# Shaping a minibinder against a Sphingomonas STAS/SEC14 domain-containing protein

The target, from an unclassified Sphingomonas, had this sequence: MAALFMPPPKLDMMVQWRPSHLRTATFVCGLDNATGTVRCTGGGIWREADAQLYFDQQTKIVAEARRRFGALRVFIDVRDWVVENEQSVLQFCAMNAQIYSAADRLAAIVKSSADKQHPRTALAVGIRESFVSPNAAEMWLQAYS

The starting binder, 63 residues long, had this one: MLEKLKELSDEIISSKDKETSEKLAKELDKLVREFIRNGGSRSKESEEIMKKVFQILDQFHDI

This is the structural model for those sequences.
């Protein structure tokens, strides 16, 4: 796996949350023009306020991705991501249902096969697959034109 | 190409030997990369086949 690791692609329209004593949640997201892919990483413990900030920012990023690429491909790494409580999970699911459609391809990268059930609940809109392997996720995103 | 992907996936699923399955999974990876280079697919049949393919690849990429 390490031998297949490539430097991160250059991302346009980048959002990056900075951790602080008031915010342990992290989020990085931008547009990869080379592959037509929205690339996101979420980390830390997310609360309701974090979900709202994510919604406002991600809505704009996704709108621009649709304008540039037509088809929407999202690579989202949630291996270090925790949603604080069940109410926040439901809020996140509802927000994602407003951001994404059934035709969109979202690939979520999780720590293990056991974790596939948890991130899937949080991302339950559209064609969504959970992967342990970032390489499998990337190939899946690129397999349909 | 899709026919080859389906056949190889079926062979991997039916294999009883782990070493054989891993070898075939590496070949499947190569075929999927070729499939992507050729523009992929847009049919219902291809989606069902490729779902199985990616479940296999996800399982074996950590080997």
């Amino acid at each position: 796996m390490a031998a297949l690791f490539m430097p991160p692609p250059k991302l346009d329209m980048m959002v990056q949350w900075r951790p602080s004593h008031l915010r342990t949640a992290t989020f990085v997201c931008g547009l990869d023009n080379a592959t037509g892919t929205v690339r996101c990483t979420g980390g830390g413990i997310w609360r309701e306020a974090d979900a709202q900030l994510y919604f406002d920012q991600q809505t704009k990023i996704v709108a621009e991705a649709r304008r540039r690429f037509g088809a929407l491909r999202v690579f989202i790494d949630v291996r270090d991501w925790v949603v604080e409580n069940e109410q926040s999970v439901l809020q996140f699911c509802a927000m994602n249902a407003q951001i994404y459609s059934a035709a969109d391809r979202l690939a979520a990268i999780v720590k293990s096969s056991a974790d596939k059930q948890h991130p899937r609940t949080a991302l339950a809109v559209g064609i969504r697959e959970s992967f342990v392997s970032p390489n499998a996720a990337e190939m899946w995103l690129q397999a349909y034109s | 190409m899709l026919e080859k992907l389906k056949e190889l996936s079926d062979e991997i699923i039916s294999s009883k030997d782990k070493e054989t399955s891993e070898k075939l999974a590496k070949e499947l990876d190569k075929l999927v990369r070729e499939f992507i280079r050729n523009g992929g697919s847009r049919s219902k049949e291809s989606e069902e086949i490729m779902k199985k393919v990616f479940q296999i690849l996800d399982q074996f990429h950590d080997i």

The site lay mostly near the target's C-terminus. Helix 2 of the binder rested on target Met139, while helix 3 set Phe54 against target Met139, Trp140 and Ala143. On either side of this nonpolar patch, binder Glu47 and Asp58 formed salt bridges with target Arg105 and Lys116, respectively. All structures and binding outcomes here were computed by a model, not measured.

## The connecting loop and helix 3

Trial 1 placed R42P in the binder loop between helices 2 and 3, and computed binding stayed about level. Arg42 had hydrogen-bonded to target Ser145, whereas proline lay against target Tyr144. Trading a polar contact for a nonpolar one brought no clear benefit, so the starting design remained the current lead.

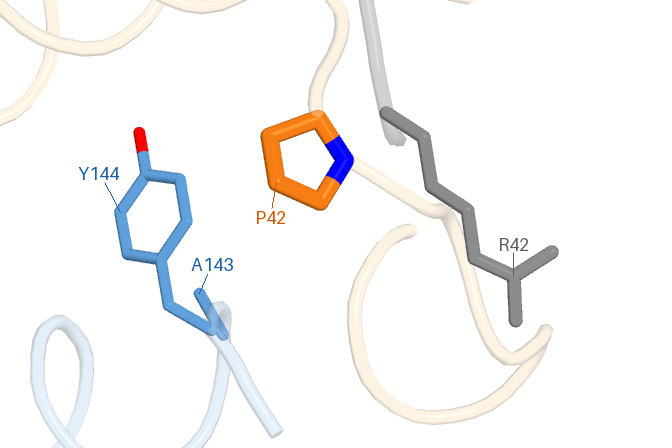
R42P near target Ala143 and Tyr144, with the old binder laid onto the new pose (old side chain gray, new one orange, target residues blue). In every panel, a dashed line is a polar contact in that particular model; the text goes by what most predictions agree on, which may be fewer bonds.

Trial 2 combined D58L and D62W. Computed binding went down sharply, and the variant could not be reliably placed. Besides its salt bridge, binder Asp58 had contacted target Phe131 and Val132 and hydrogen-bonded to the backbone of Val132 and Ser133. Leucine's side chain cannot make those polar bonds. That is a plausible cause, as binder Asp62 had only grazed target Ser133, but the bulky tryptophan may have contributed.

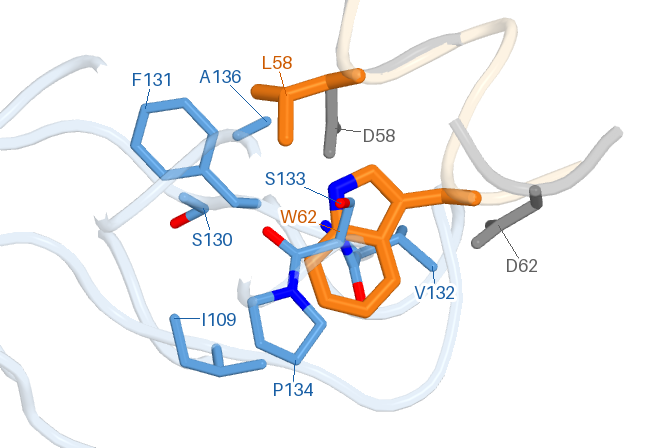
D58L and D62W, laid onto the earlier pose, near target Phe131, Val132 and Ser133.

With F54Q and D58E in trial 3, computed binding again went far down. No dependable pose emerged. Glutamine put a polar group where binder Phe54 had covered target Met139 and Trp140, and glutamate kept the charge of binder Asp58 but lengthened its reach. Either mutation could have spoiled the fit.

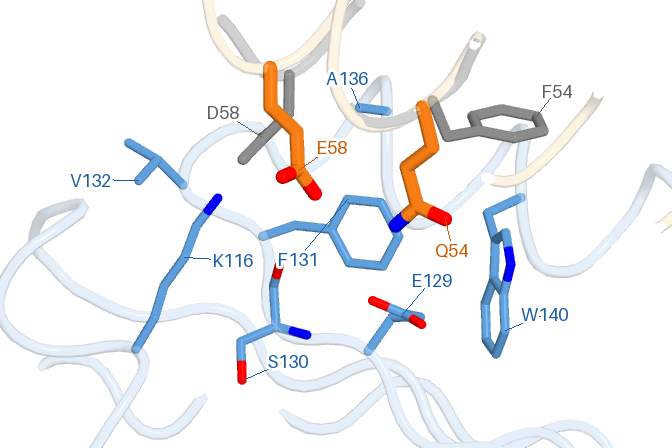
F54Q and D58E, laid onto the earlier pose, near target Lys116, Phe131 and Trp140.

Trial 4 tested S41G alone, and computed binding went down steeply. Binder Ser41 had only brushed target Ala143 and Tyr144, so its contacts do not explain why the variant lacked a convincing pose. Glycine allows more backbone conformations and may have loosened the connecting loop.

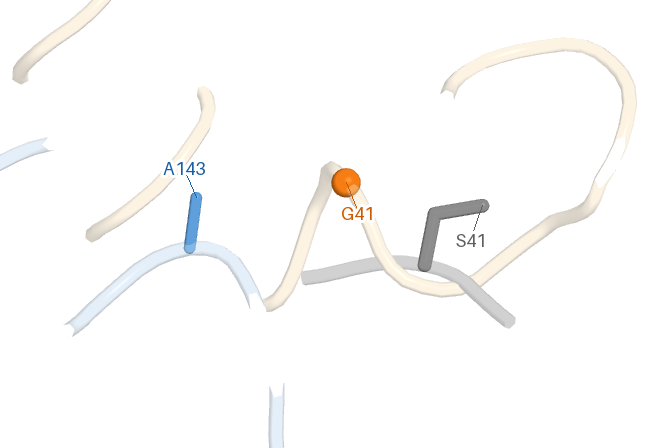
S41G beside target Ala143.

## The binder's tail and helix 2

Trial 5 introduced H61P into the binder's tail, and computed binding went up. Histidine had hardly reached target Ser133, while proline nestled against both Val132 and Ser133. Its ring restricts the backbone, which may have steadied the tail against this target loop. The variant became the current lead.

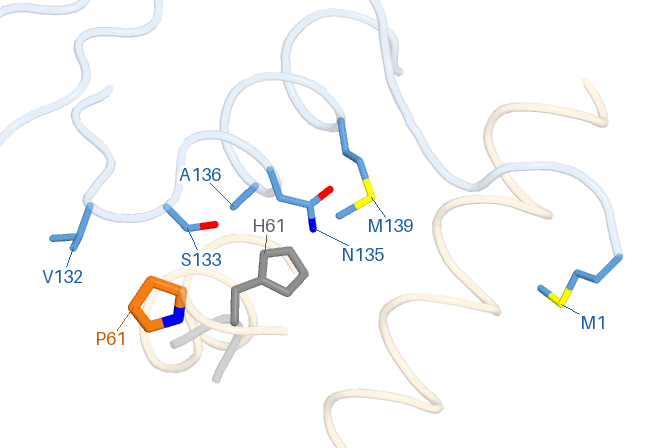
H61P near target Val132, Ser133 and Asn135.

Trial 6 added R33K and Q59G, and computed binding went up again. In the current lead, binder Arg33 had touched target Met139 and hydrogen-bonded to Asn135. Lysine kept only the Met139 contact, and binder position 59 had no lasting contact before or after. The contacts do not explain the gain, and both mutations were carried forward.

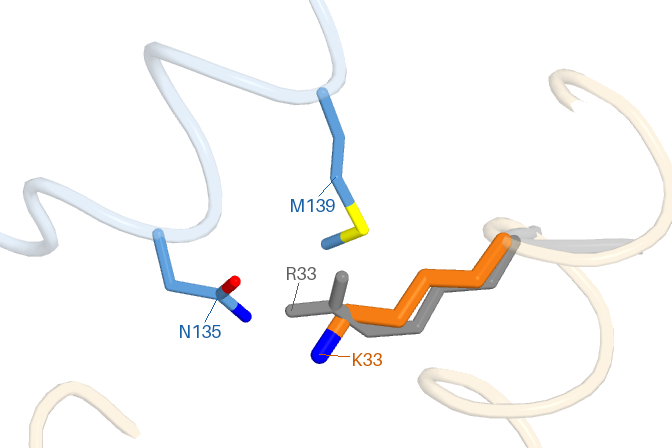
R33K beside target Asn135 and Met139.

D29L and S41T followed in trial 7, sending computed binding up. Binder Asp29 had hydrogen-bonded to target Asn135, whereas leucine leaned on both Asn135 and Met139, a plausible match for methionine's greasy side chain. Binder Thr41, like serine, only skimmed target Tyr144. Elsewhere, binder Leu57 shifted from target Met139 to Ala136, the backbone of binder Ile63 gained a hydrogen bond to target Asn135, and binder Phe54 left target Ala143. Neither mutation can be credited alone, and both joined the current lead.

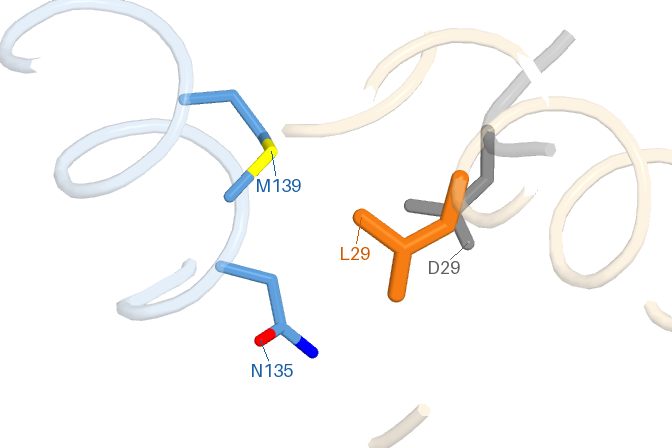
D29L beside target Asn135 and Met139.

## Along the target's C-terminal helix

In trial 8, L57V took computed binding down. Binder Leu57 had touched target Ala136, and valine touched Asn135 as well. Farther away, binder Phe35, Arg42 and Ser46 lost contacts with target Tyr144, while binder Thr41 gained target Ala143 and binder Phe54 gained Tyr144. These mixed changes give no clear cause, though valine, branched close to the backbone, generally suits helices less well than leucine.

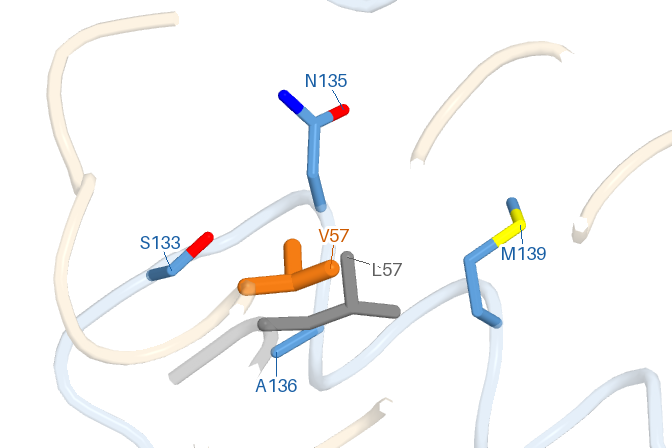
L57V near target Asn135, Ala136 and Met139.

Trial 9 paired R42F with L57T, and computed binding went down by a wide margin, leaving no trustworthy pose. Binder Arg42 had rested on target Tyr144, close to the like charge of target Arg105. Phenylalanine removed that charge but added a rigid ring, while threonine offered target Ala136 a smaller, more polar partner. Any relief from repulsion was apparently outweighed.

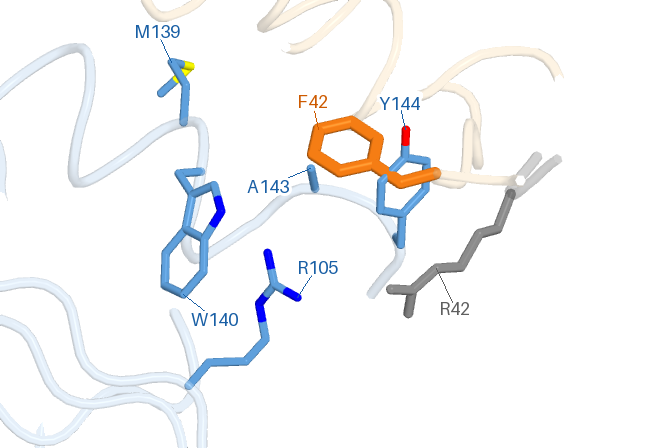
R42F, laid onto the earlier pose, near target Arg105, Ala143 and Tyr144.

After L29I and E47Q in trial 10, computed binding went far down. Binder Ile29 kept target Met139 but lost Asn135. Binder Gln47 still touched target Tyr144 but lacked the backbone hydrogen bond Glu47 had made, and other contacts with that tyrosine disappeared. Altered branching at position 29 or the lost charge at 47 could have been responsible.

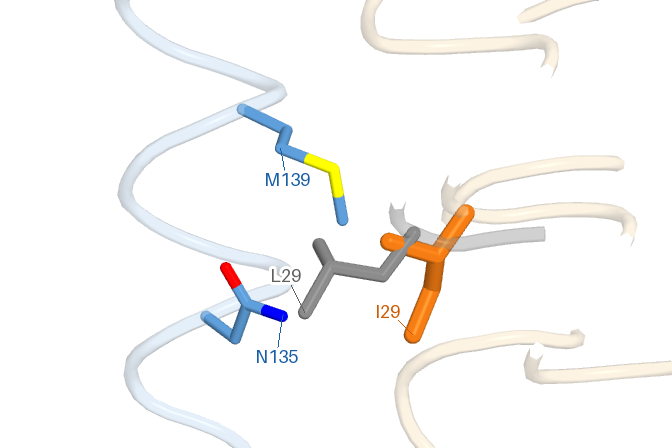
L29I beside target Asn135 and Met139.

## The patch around target Trp140

Trial 11 made F54Y, which left computed binding essentially unchanged. Tyrosine covered target Met139 and Trp140 as phenylalanine had. Binder Phe35, Arg42 and Ser46 lost contacts with target Tyr144, perhaps offset by new hydrogen bonds from binder Thr41 to target Ala143 and from the backbone of binder Leu57 to target Ser133. The mutation was not kept.

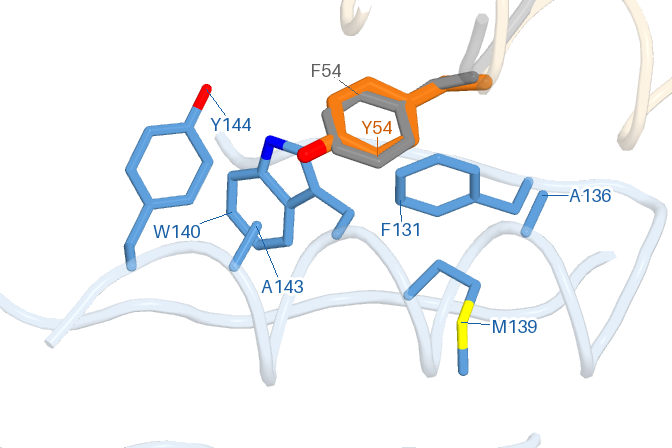
F54Y near target Met139, Trp140 and Tyr144.

Trial 12 tried F54I, and computed binding held about steady. Isoleucine retained target Met139 and Trp140 and also reached Phe131 and Ala136, while binder Phe35 and Arg42 left target Tyr144. The patch appeared to accept nonpolar bulk with or without an aromatic ring. The current lead kept Phe54.

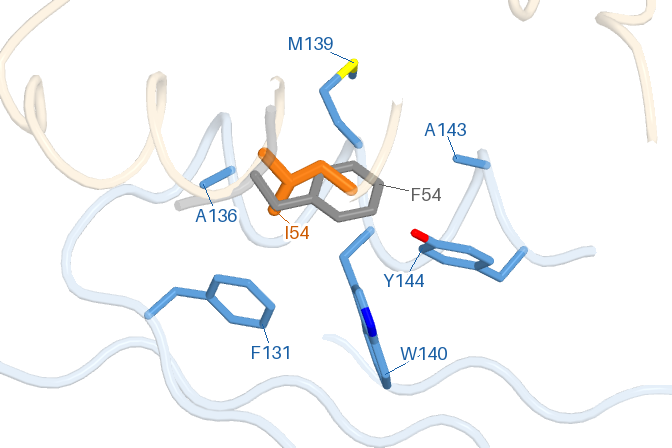
F54I among target Phe131, Ala136, Met139 and Trp140.

## Across the binding face

Trial 13 combined L57V with P61K, and computed binding went down heavily. Binder Val57 contacted target Ala136 and Met139, and binder Lys61 still lay against target Val132 and Ser133. The drop exceeded that from L57V alone, suggesting that proline supplied something beyond contact, possibly rigidity.

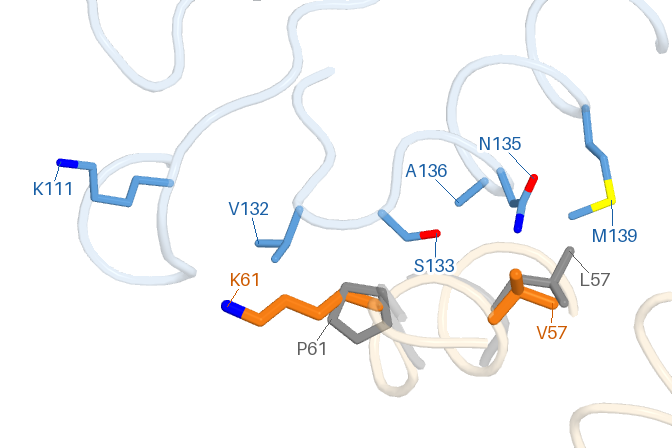
L57V and P61K near target Val132, Ser133, Ala136 and Met139.

Trial 14 brought E47A and D58E together. Computed binding went far down, and the binder's placement became uncertain. Alanine removed most of a side chain that had rested on target Tyr144, while glutamate lengthened the one that had engaged target Lys116 and the nearby backbone. Every replacement of binder Asp58 had fared badly, although always alongside another mutation.

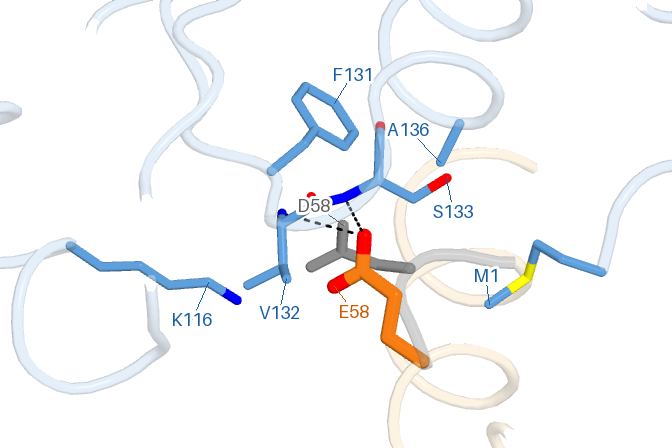
D58E near target Lys116, Val132 and Ser133.

With K33R and F54P in trial 15, computed binding went down. Binder Arg33 traded lysine's contact with target Met139 for a hydrogen bond to Asn135. Binder Pro54 still touched target Met139 and Trp140, but binder Leu29 and Ile36 lost target Met139 and Ala143, respectively. Proline may have distorted helix 3, since it cannot donate a backbone hydrogen bond.

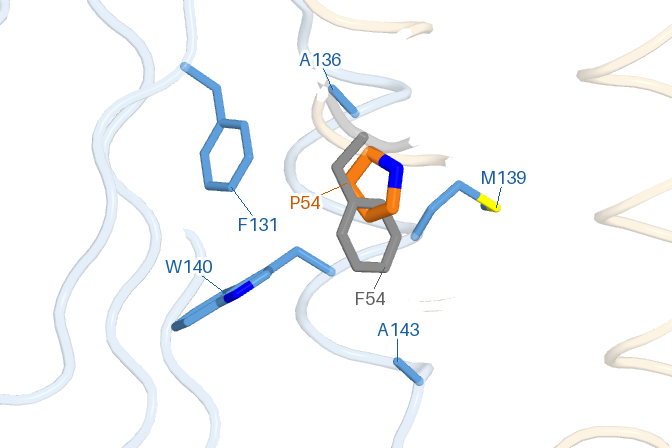
F54P near target Ala136, Met139 and Trp140.

Trial 16 tested K33Q and S46D, and computed binding went down sharply. Binder Gln33 stayed on target Met139. Binder Ser46 had hydrogen-bonded to target Tyr144 through backbone and side chain, whereas aspartate made no persistent contact. A charged group may have fitted poorly there, though the mutations were not tested separately.

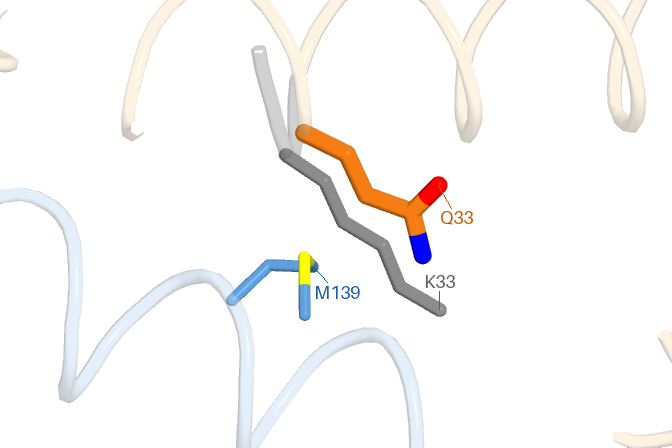
K33Q beside target Met139.

## The whole interface

The best design came from trial 7 and carried D29L, R33K, S41T, Q59G and H61P. Its computed binding had gone far up from the start, and its interface was predicted with confidence.

Its sequence was: MLEKLKELSDEIISSKDKETSEKLAKELLKLVKEFIRNGGTRSKESEEIMKKVFQILDGFPDI

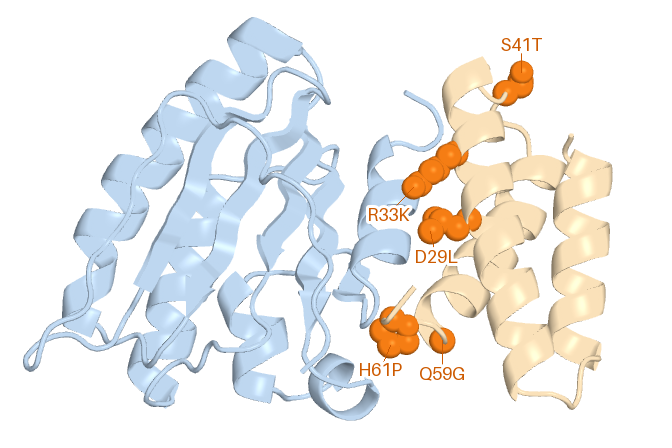
The final complex, with the target pale blue, the binder pale orange and side chains that differ from the start as orange spheres.

The predictions favor a binder that surrounds target Met139 with nonpolar surface, supplied here by Leu29, Val32, Ile36, Phe54 and the hydrocarbon stem of Lys33. Binder position 54, which also covers target Trp140, accepts phenylalanine, tyrosine or isoleucine, while position 57 prefers leucine to valine against target Ala136. At one edge, they favor binder Pro61 against target Val132 and Ser133, and probably the short acidic Asp58 beside target Lys116. At the other, they favor keeping binder Ser46 and Glu47 beside target Tyr144.

They disfavor glycine at binder position 41. Less certainly, because the evidence came from paired mutations, they also argue against glutamine or proline at 54, aspartate at 46, and replacing Asp58.